Editing a nanobody against a bacterial DUF5615 protein

The target is a bacterial DUF5615 domain-containing protein, or possibly one domain of it, with this sequence: MQLLFDHNLSHCLMKTLADTYPSSNHLYLMKLDQVSDNIVWEIAKKQNYIIVTKDSDFNELLMIRGFPPKVIWIRSGNCSTKTIETLLRKNYEVIRSFAKDKSIGLLALC

The binder is a nanobody (VHH), which starts as: EVQLVESGGGLVQAGGSLRLSCVASGITIDNTAMAWYRQPPGNERDWVATIFEDFTDPADSVKGRFTVSRDNAKNTLYLQMNSLEPEDTATYYCWDNQNAIWGQGTLVTVSS

The site on the target combines helical residues (L29, M30, N38, I39, E42, I43, K46, Q47) with loop residues (N25, K31, L32, Q34, V35, S36). Numbering is sequential along each chain and follows no antibody scheme. Every structure and binding effect here is computed, not measured.

At the start, the binder's CDR2 lies along the target from V35 to K46, and CDR3 meets target M30 and K31. From the framework, Y37 and W102 rest against target K31, while W47 covers target Q34 and V35.

Trial 1 makes the edit A100K in CDR3, where alanine has no stable contact with the target. What is the consequence for target engagement?

Prediction: Probably no change, and the edit is not kept. The lysine hydrogen-bonds to target N25 and lies against L29 and M30. Several contacts shift elsewhere, with binder W95 gaining a hydrogen bond to the target M30 backbone. The contacts do not explain why no benefit follows.

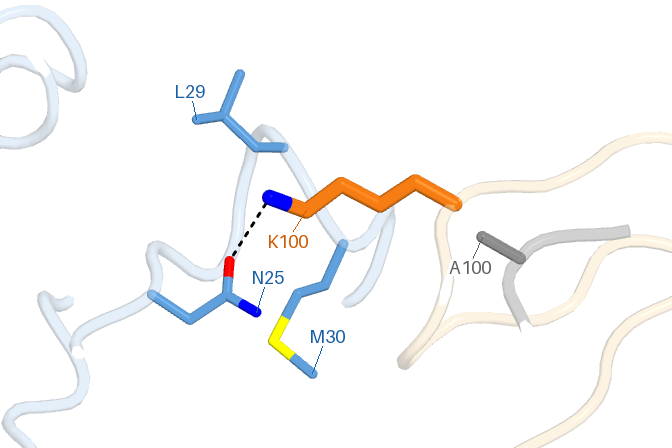
A100K beside target N25, L29 and M30, with the old side chain gray, the new one orange and target residues blue. Each close-up shows one of several predicted models, with close polar atoms joined by dashes; the description keeps to bonds found in a majority of the models.

Trial 2, I29V, shortens a CDR1 isoleucine that makes no lasting target contact. Is the variant worth synthesizing if the goal is tighter binding?

Prediction: Probably not; binding looks unchanged, so isoleucine stays. Valine also lacks a partner, which likely makes the missing methyl group unimportant.

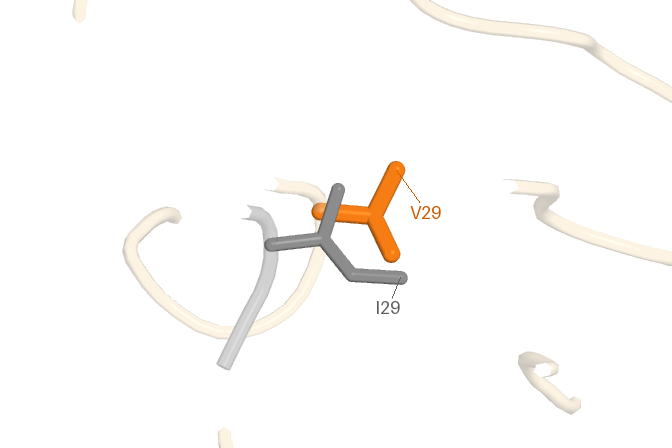
I29V, with no target residue near enough to draw.

Trial 3, N31R, replaces a CDR1 asparagine that grazes target K46. Is binding diminished?

Prediction: No, it is about the same, and asparagine stays. Arginine only brushes target Q47, apparently finding no use for its length or charge.

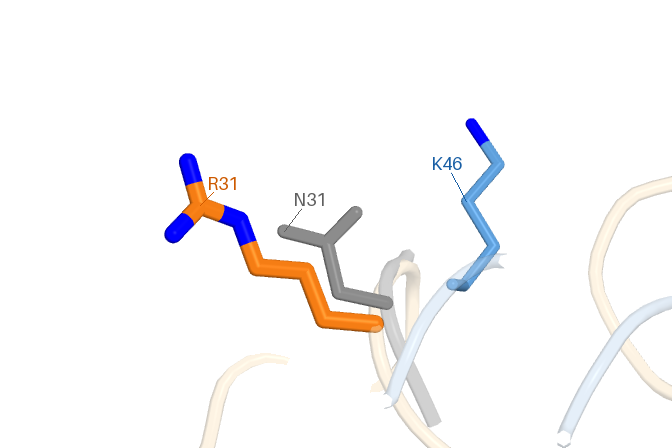
N31R beside target K46.

Trial 4 is D57Y in CDR2. The aspartate hydrogen-bonds to the backbone of target S36 and sits against S36 and I39. How does engagement respond?

Prediction: Probably much weaker engagement, and the edit is dropped. The variant cannot be placed reliably on the target, so its contacts are unknown. An aromatic ring may be too bulky this close to the target backbone.

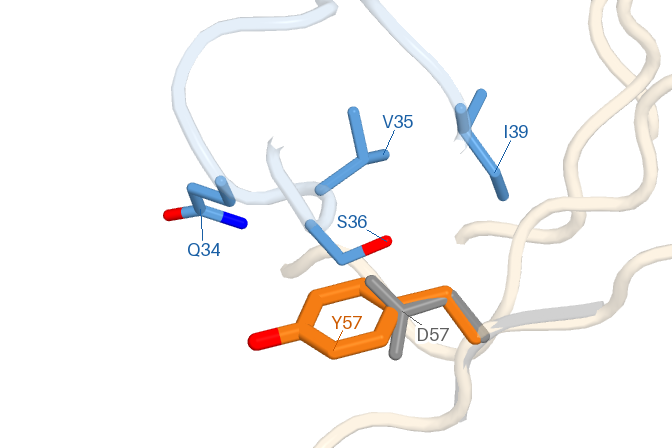
D57Y laid onto the earlier design's pose, with target Q34, V35, S36 and I39.

Trial 5, F52W, enlarges a CDR2 ring that rests on target E42, I43 and K46. Is this variant worth making for tighter binding?

Prediction: No, it probably binds worse, so phenylalanine stays. Tryptophan keeps those contacts and adds target I39, but the larger ring may fit less comfortably against the helix.

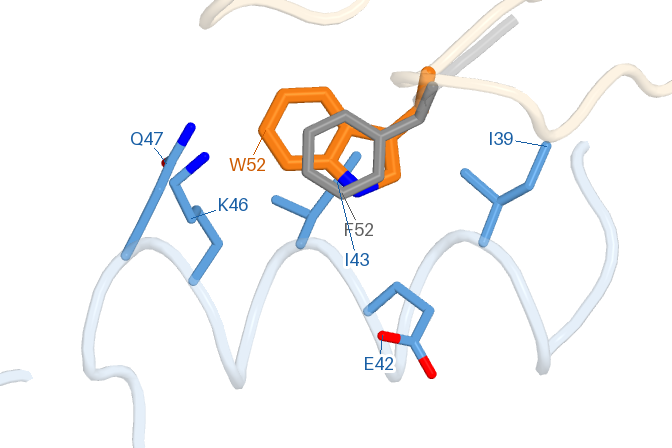
F52W beside target I39, E42, I43, K46 and Q47.

Trial 6, F55M, replaces a CDR2 phenylalanine touching target N38, I39 and E42. Is binding diminished?

Prediction: No; it is enhanced, and F55M enters the working design. Methionine touches target I39 and E42 but not N38. Its flexible, nonpolar chain may follow the helix surface better than a rigid ring does.

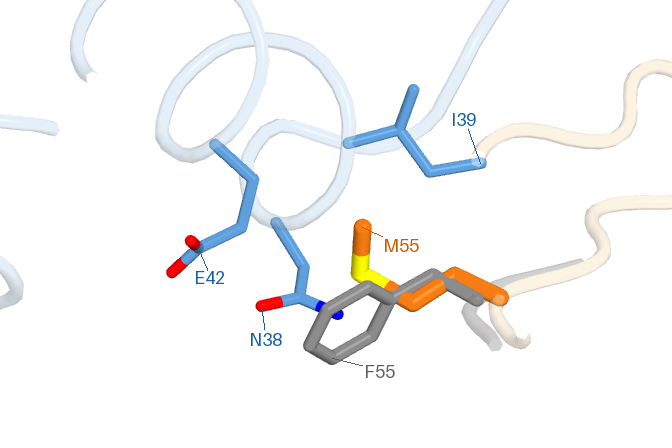
F55M beside target N38, I39 and E42.

Trial 7, M34L, changes a CDR1 methionine with no consistent target contact. What does this do to engagement?

Prediction: Probably no change, so methionine stays. Leucine makes no regular contact either, and the interface seems indifferent to this nonpolar swap.

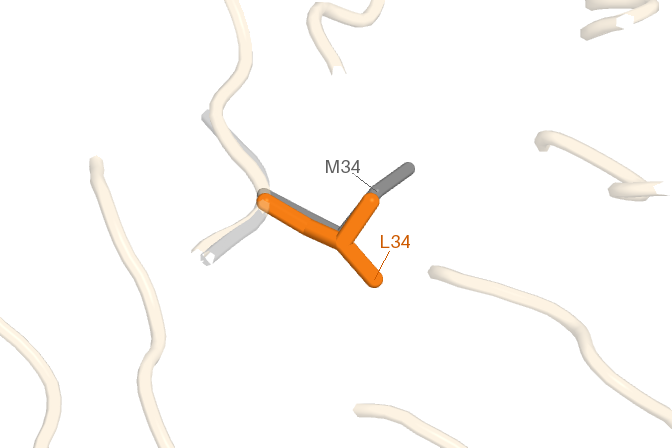
M34L, with no target residue within drawing range.

Trial 8, Q98F, replaces a CDR3 glutamine that has no settled partner on the target. Is it worth synthesizing for tighter binding?

Prediction: Yes, likely worth it, and Q98F joins the working design. The ring lies against target I43, K46 and Q47. It probably helps by covering the isoleucine and the nonpolar stretches of the other side chains.

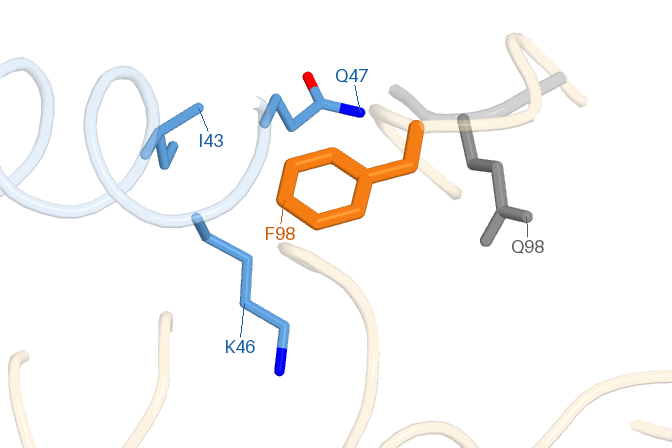
Q98F beside target I43, K46 and Q47.

Trial 9, D57V, replaces the CDR2 aspartate that hydrogen-bonds to the target S36 backbone. Is binding diminished?

Prediction: Yes, greatly, and aspartate stays. No trustworthy bound arrangement emerges. Valine's branched, nonpolar side chain may crowd the target backbone while offering it no polar partner.

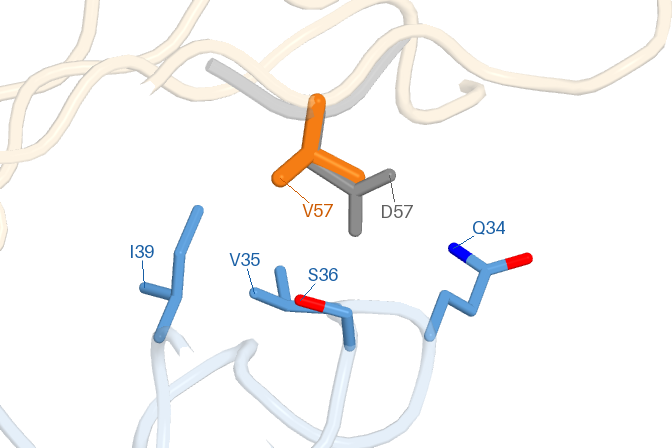
D57V laid onto the earlier design's pose, with target Q34, V35, S36 and I39.

Trial 10 repeats A100K, now with binder M55 and F98 in place. The CDR3 alanine still has no stable target contact. What is the consequence for engagement?

Prediction: Probably stronger engagement, and A100K is carried forward. Lysine again hydrogen-bonds to target N25 and lies against L29 and M30. Binder W95 gains contact with target M30 and a hydrogen bond to its backbone, and binder E53 regains a salt bridge to target K46. Binder F98 loses target K46, and binder M55 loses an intermittent contact with target N38. Since the lysine's own contacts match trial 1, its benefit seems to depend on the edits kept in between.

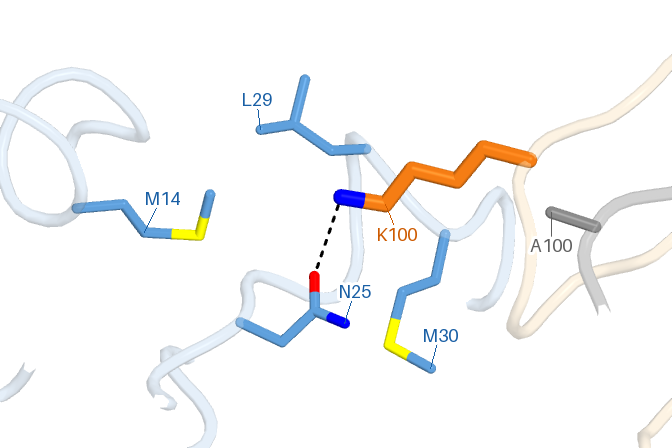
A100K beside target M14, N25, L29 and M30.

Trial 11 is N97A in CDR3. The asparagine hydrogen-bonds to the backbone of target M30 and K31 and touches L32. Is the variant worth making for tighter binding?

Prediction: Yes, likely worth it, and the working design takes N97A. Alanine gives up those hydrogen bonds but keeps target L32, while binder D57 regains contact with target I39. Perhaps the bonds do not repay the cost of stripping water from an amide, and a methyl group suits the neighboring leucine better.

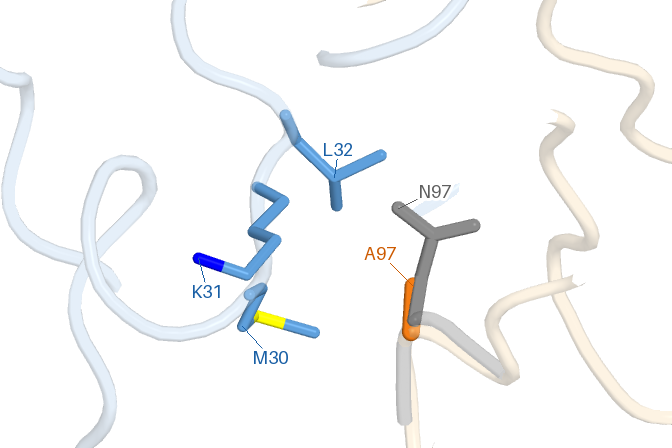
N97A beside target M30, K31 and L32.

Trial 12 is W95F in CDR3. The tryptophan hydrogen-bonds to the target M30 backbone and presses against M30 and K31. Is binding diminished?

Prediction: Yes, severely, so tryptophan stays. Phenylalanine retains only target K31, and binder K100 loses its hydrogen bond to target N25. The smaller ring has no NH to donate, which probably loosens this part of CDR3 from the target.

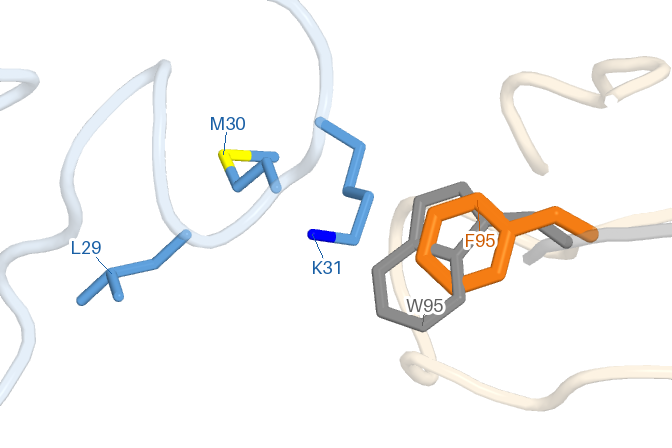
W95F beside target L29, M30 and K31.

Trial 13, D57G, removes the side chain of the CDR2 aspartate, which bonds to the target S36 backbone and touches I39. What happens to engagement?

Prediction: Probably no change, and the edit is not kept. Glycine merely skims target I39. The hydrogen bond thus appears dispensable, suggesting that tyrosine and valine suffer mainly from what they introduce.

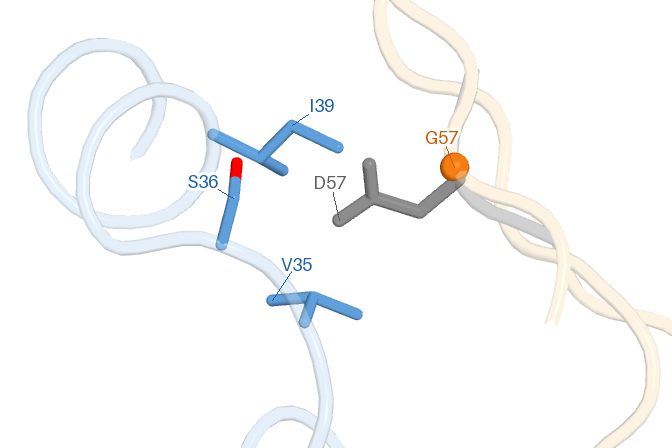
D57G beside target V35, S36 and I39.

Trial 14 tries D57V on the present working design, where aspartate bonds to the target S36 backbone and touches I39. Is it worth synthesizing for tighter binding?

Prediction: No, it probably binds far worse, and it is dropped. Valine loses both contacts and only grazes target V35. Given the glycine result, a poor fit of the branched, nonpolar group is the likelier cause.

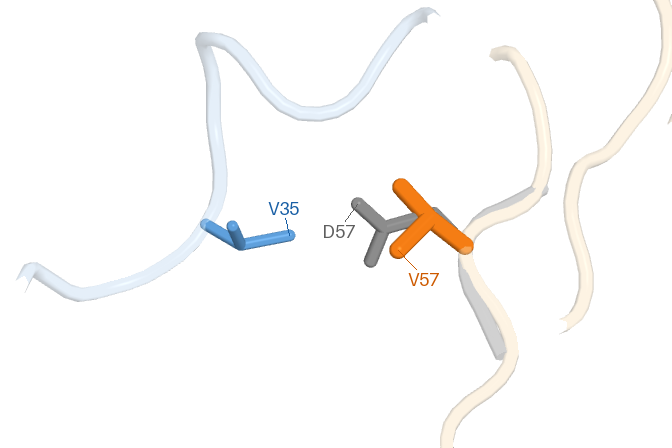
D57V beside target V35, with the old binder laid onto the new pose.

Trial 15, P58Y, replaces a CDR2 proline with no persistent target contact. Is binding diminished?

Prediction: No, it is essentially unchanged, and proline stays. Tyrosine finds no stable partner, which may explain its neutrality. Binder D57 loses contact with target I39 at no evident cost.

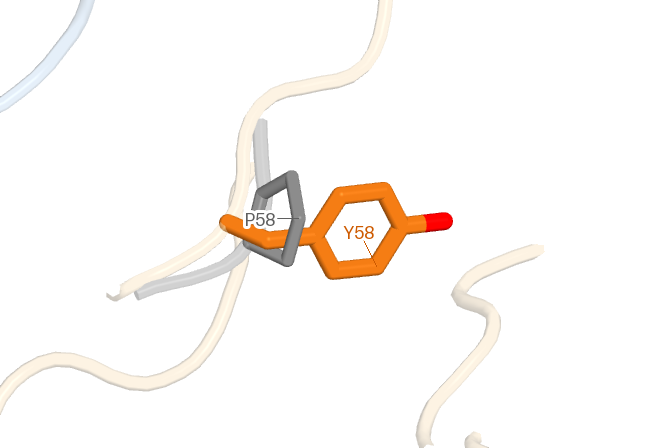
P58Y, with no target residue close enough to show.

Trial 16, T50Y, replaces a small CDR2 residue that sits against target V35. What is the consequence for engagement?

Prediction: Probably weaker engagement, so threonine stays. Tyrosine hydrogen-bonds to the target K31 backbone and touches L32, Q34 and V35. Binder A33 also reaches target L32, but binder W47 loses target V35. The large ring may disturb the existing fit more than its new contacts can repay.

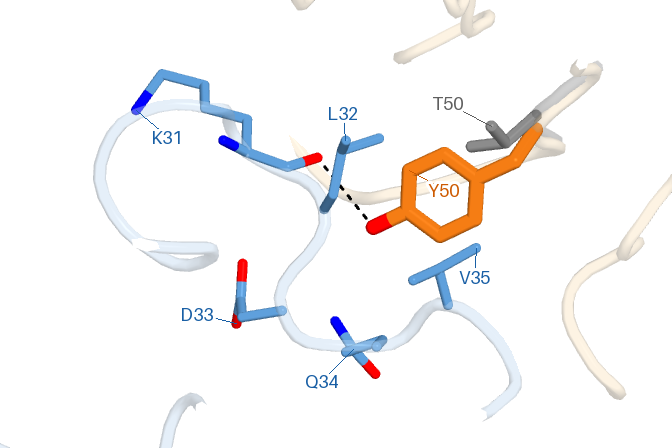
T50Y beside target K31, L32, D33, Q34 and V35.

Trial 17, D57N, neutralizes the CDR2 aspartate that bonds to the target S36 backbone and touches I39. Is it worth making for tighter binding?

Prediction: Probably not; binding looks unchanged, and aspartate stays. The similarly shaped asparagine keeps the hydrogen bond, though not the target I39 contact. Negative charge seems unnecessary here.

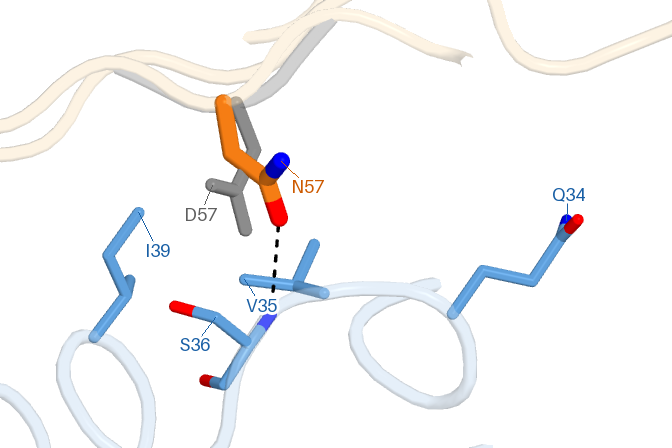
D57N beside target Q34, V35, S36 and I39.

Trial 18, W95R, replaces the CDR3 tryptophan that bonds to the target M30 backbone and rests on M30 and K31. Is binding diminished?

Prediction: Yes, greatly, and the edit is dropped. Arginine touches only target K31, and binder K100 loses target N25 and L29. Like phenylalanine, arginine misses target M30, which suggests that the indole's shape and the placement of its NH both matter.

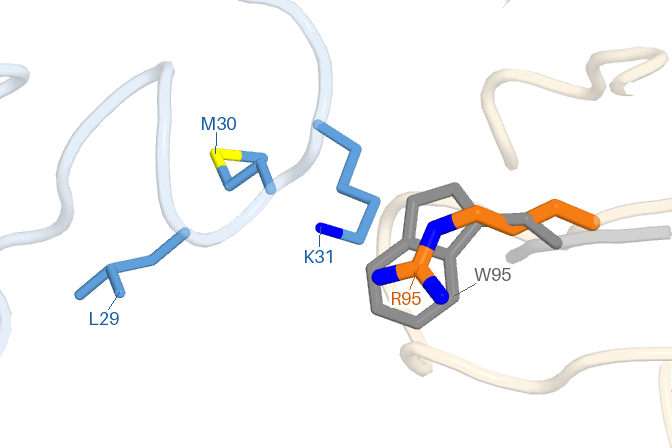
W95R beside target L29, M30 and K31.

The best design overall carries F55M, N97A, Q98F and A100K. It is predicted to bind far better than the start, with a confidently modelled interface. Its sequence is: EVQLVESGGGLVQAGGSLRLSCVASGITIDNTAMAWYRQPPGNERDWVATIFEDMTDPADSVKGRFTVSRDNAKNTLYLQMNSLEPEDTATYYCWDAFNKIWGQGTLVTVSS

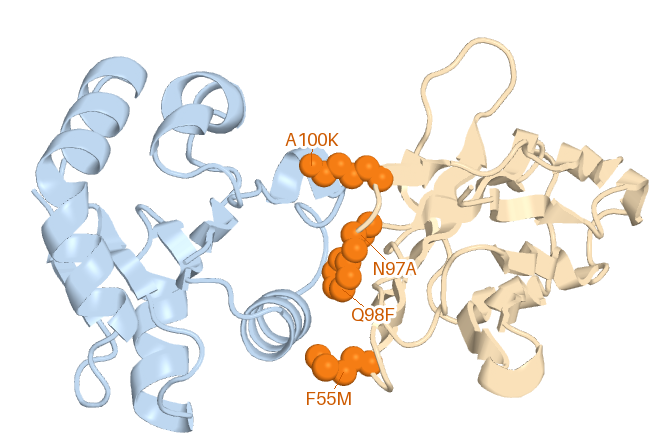
The whole final complex, with the target pale blue, the binder pale orange and side chains that differ from the start as orange spheres.

Around target M30, K31 and L32, the predictions favor tryptophan at binder position 95 and a small alanine at 97. They also favor phenylalanine at 98, which ends up against target M30, I43 and Q47, and, in a design carrying M55 and F98, lysine at 100 reaching target N25. Along the target helix from I39 to K46, they prefer flexible methionine at binder 55 and phenylalanine at 52. The binder's E53 salt bridge and its framework aromatics Y37, W47 and W102 complete the modelled interface, though no trial tests them.

At binder 57, beside the target S36 backbone, aspartate, asparagine and glycine fare about equally. The predictions argue strongly against valine or tyrosine there and against phenylalanine or arginine at 95. They also disfavor the bulkier T50Y and F52W, even though both reach more of the target.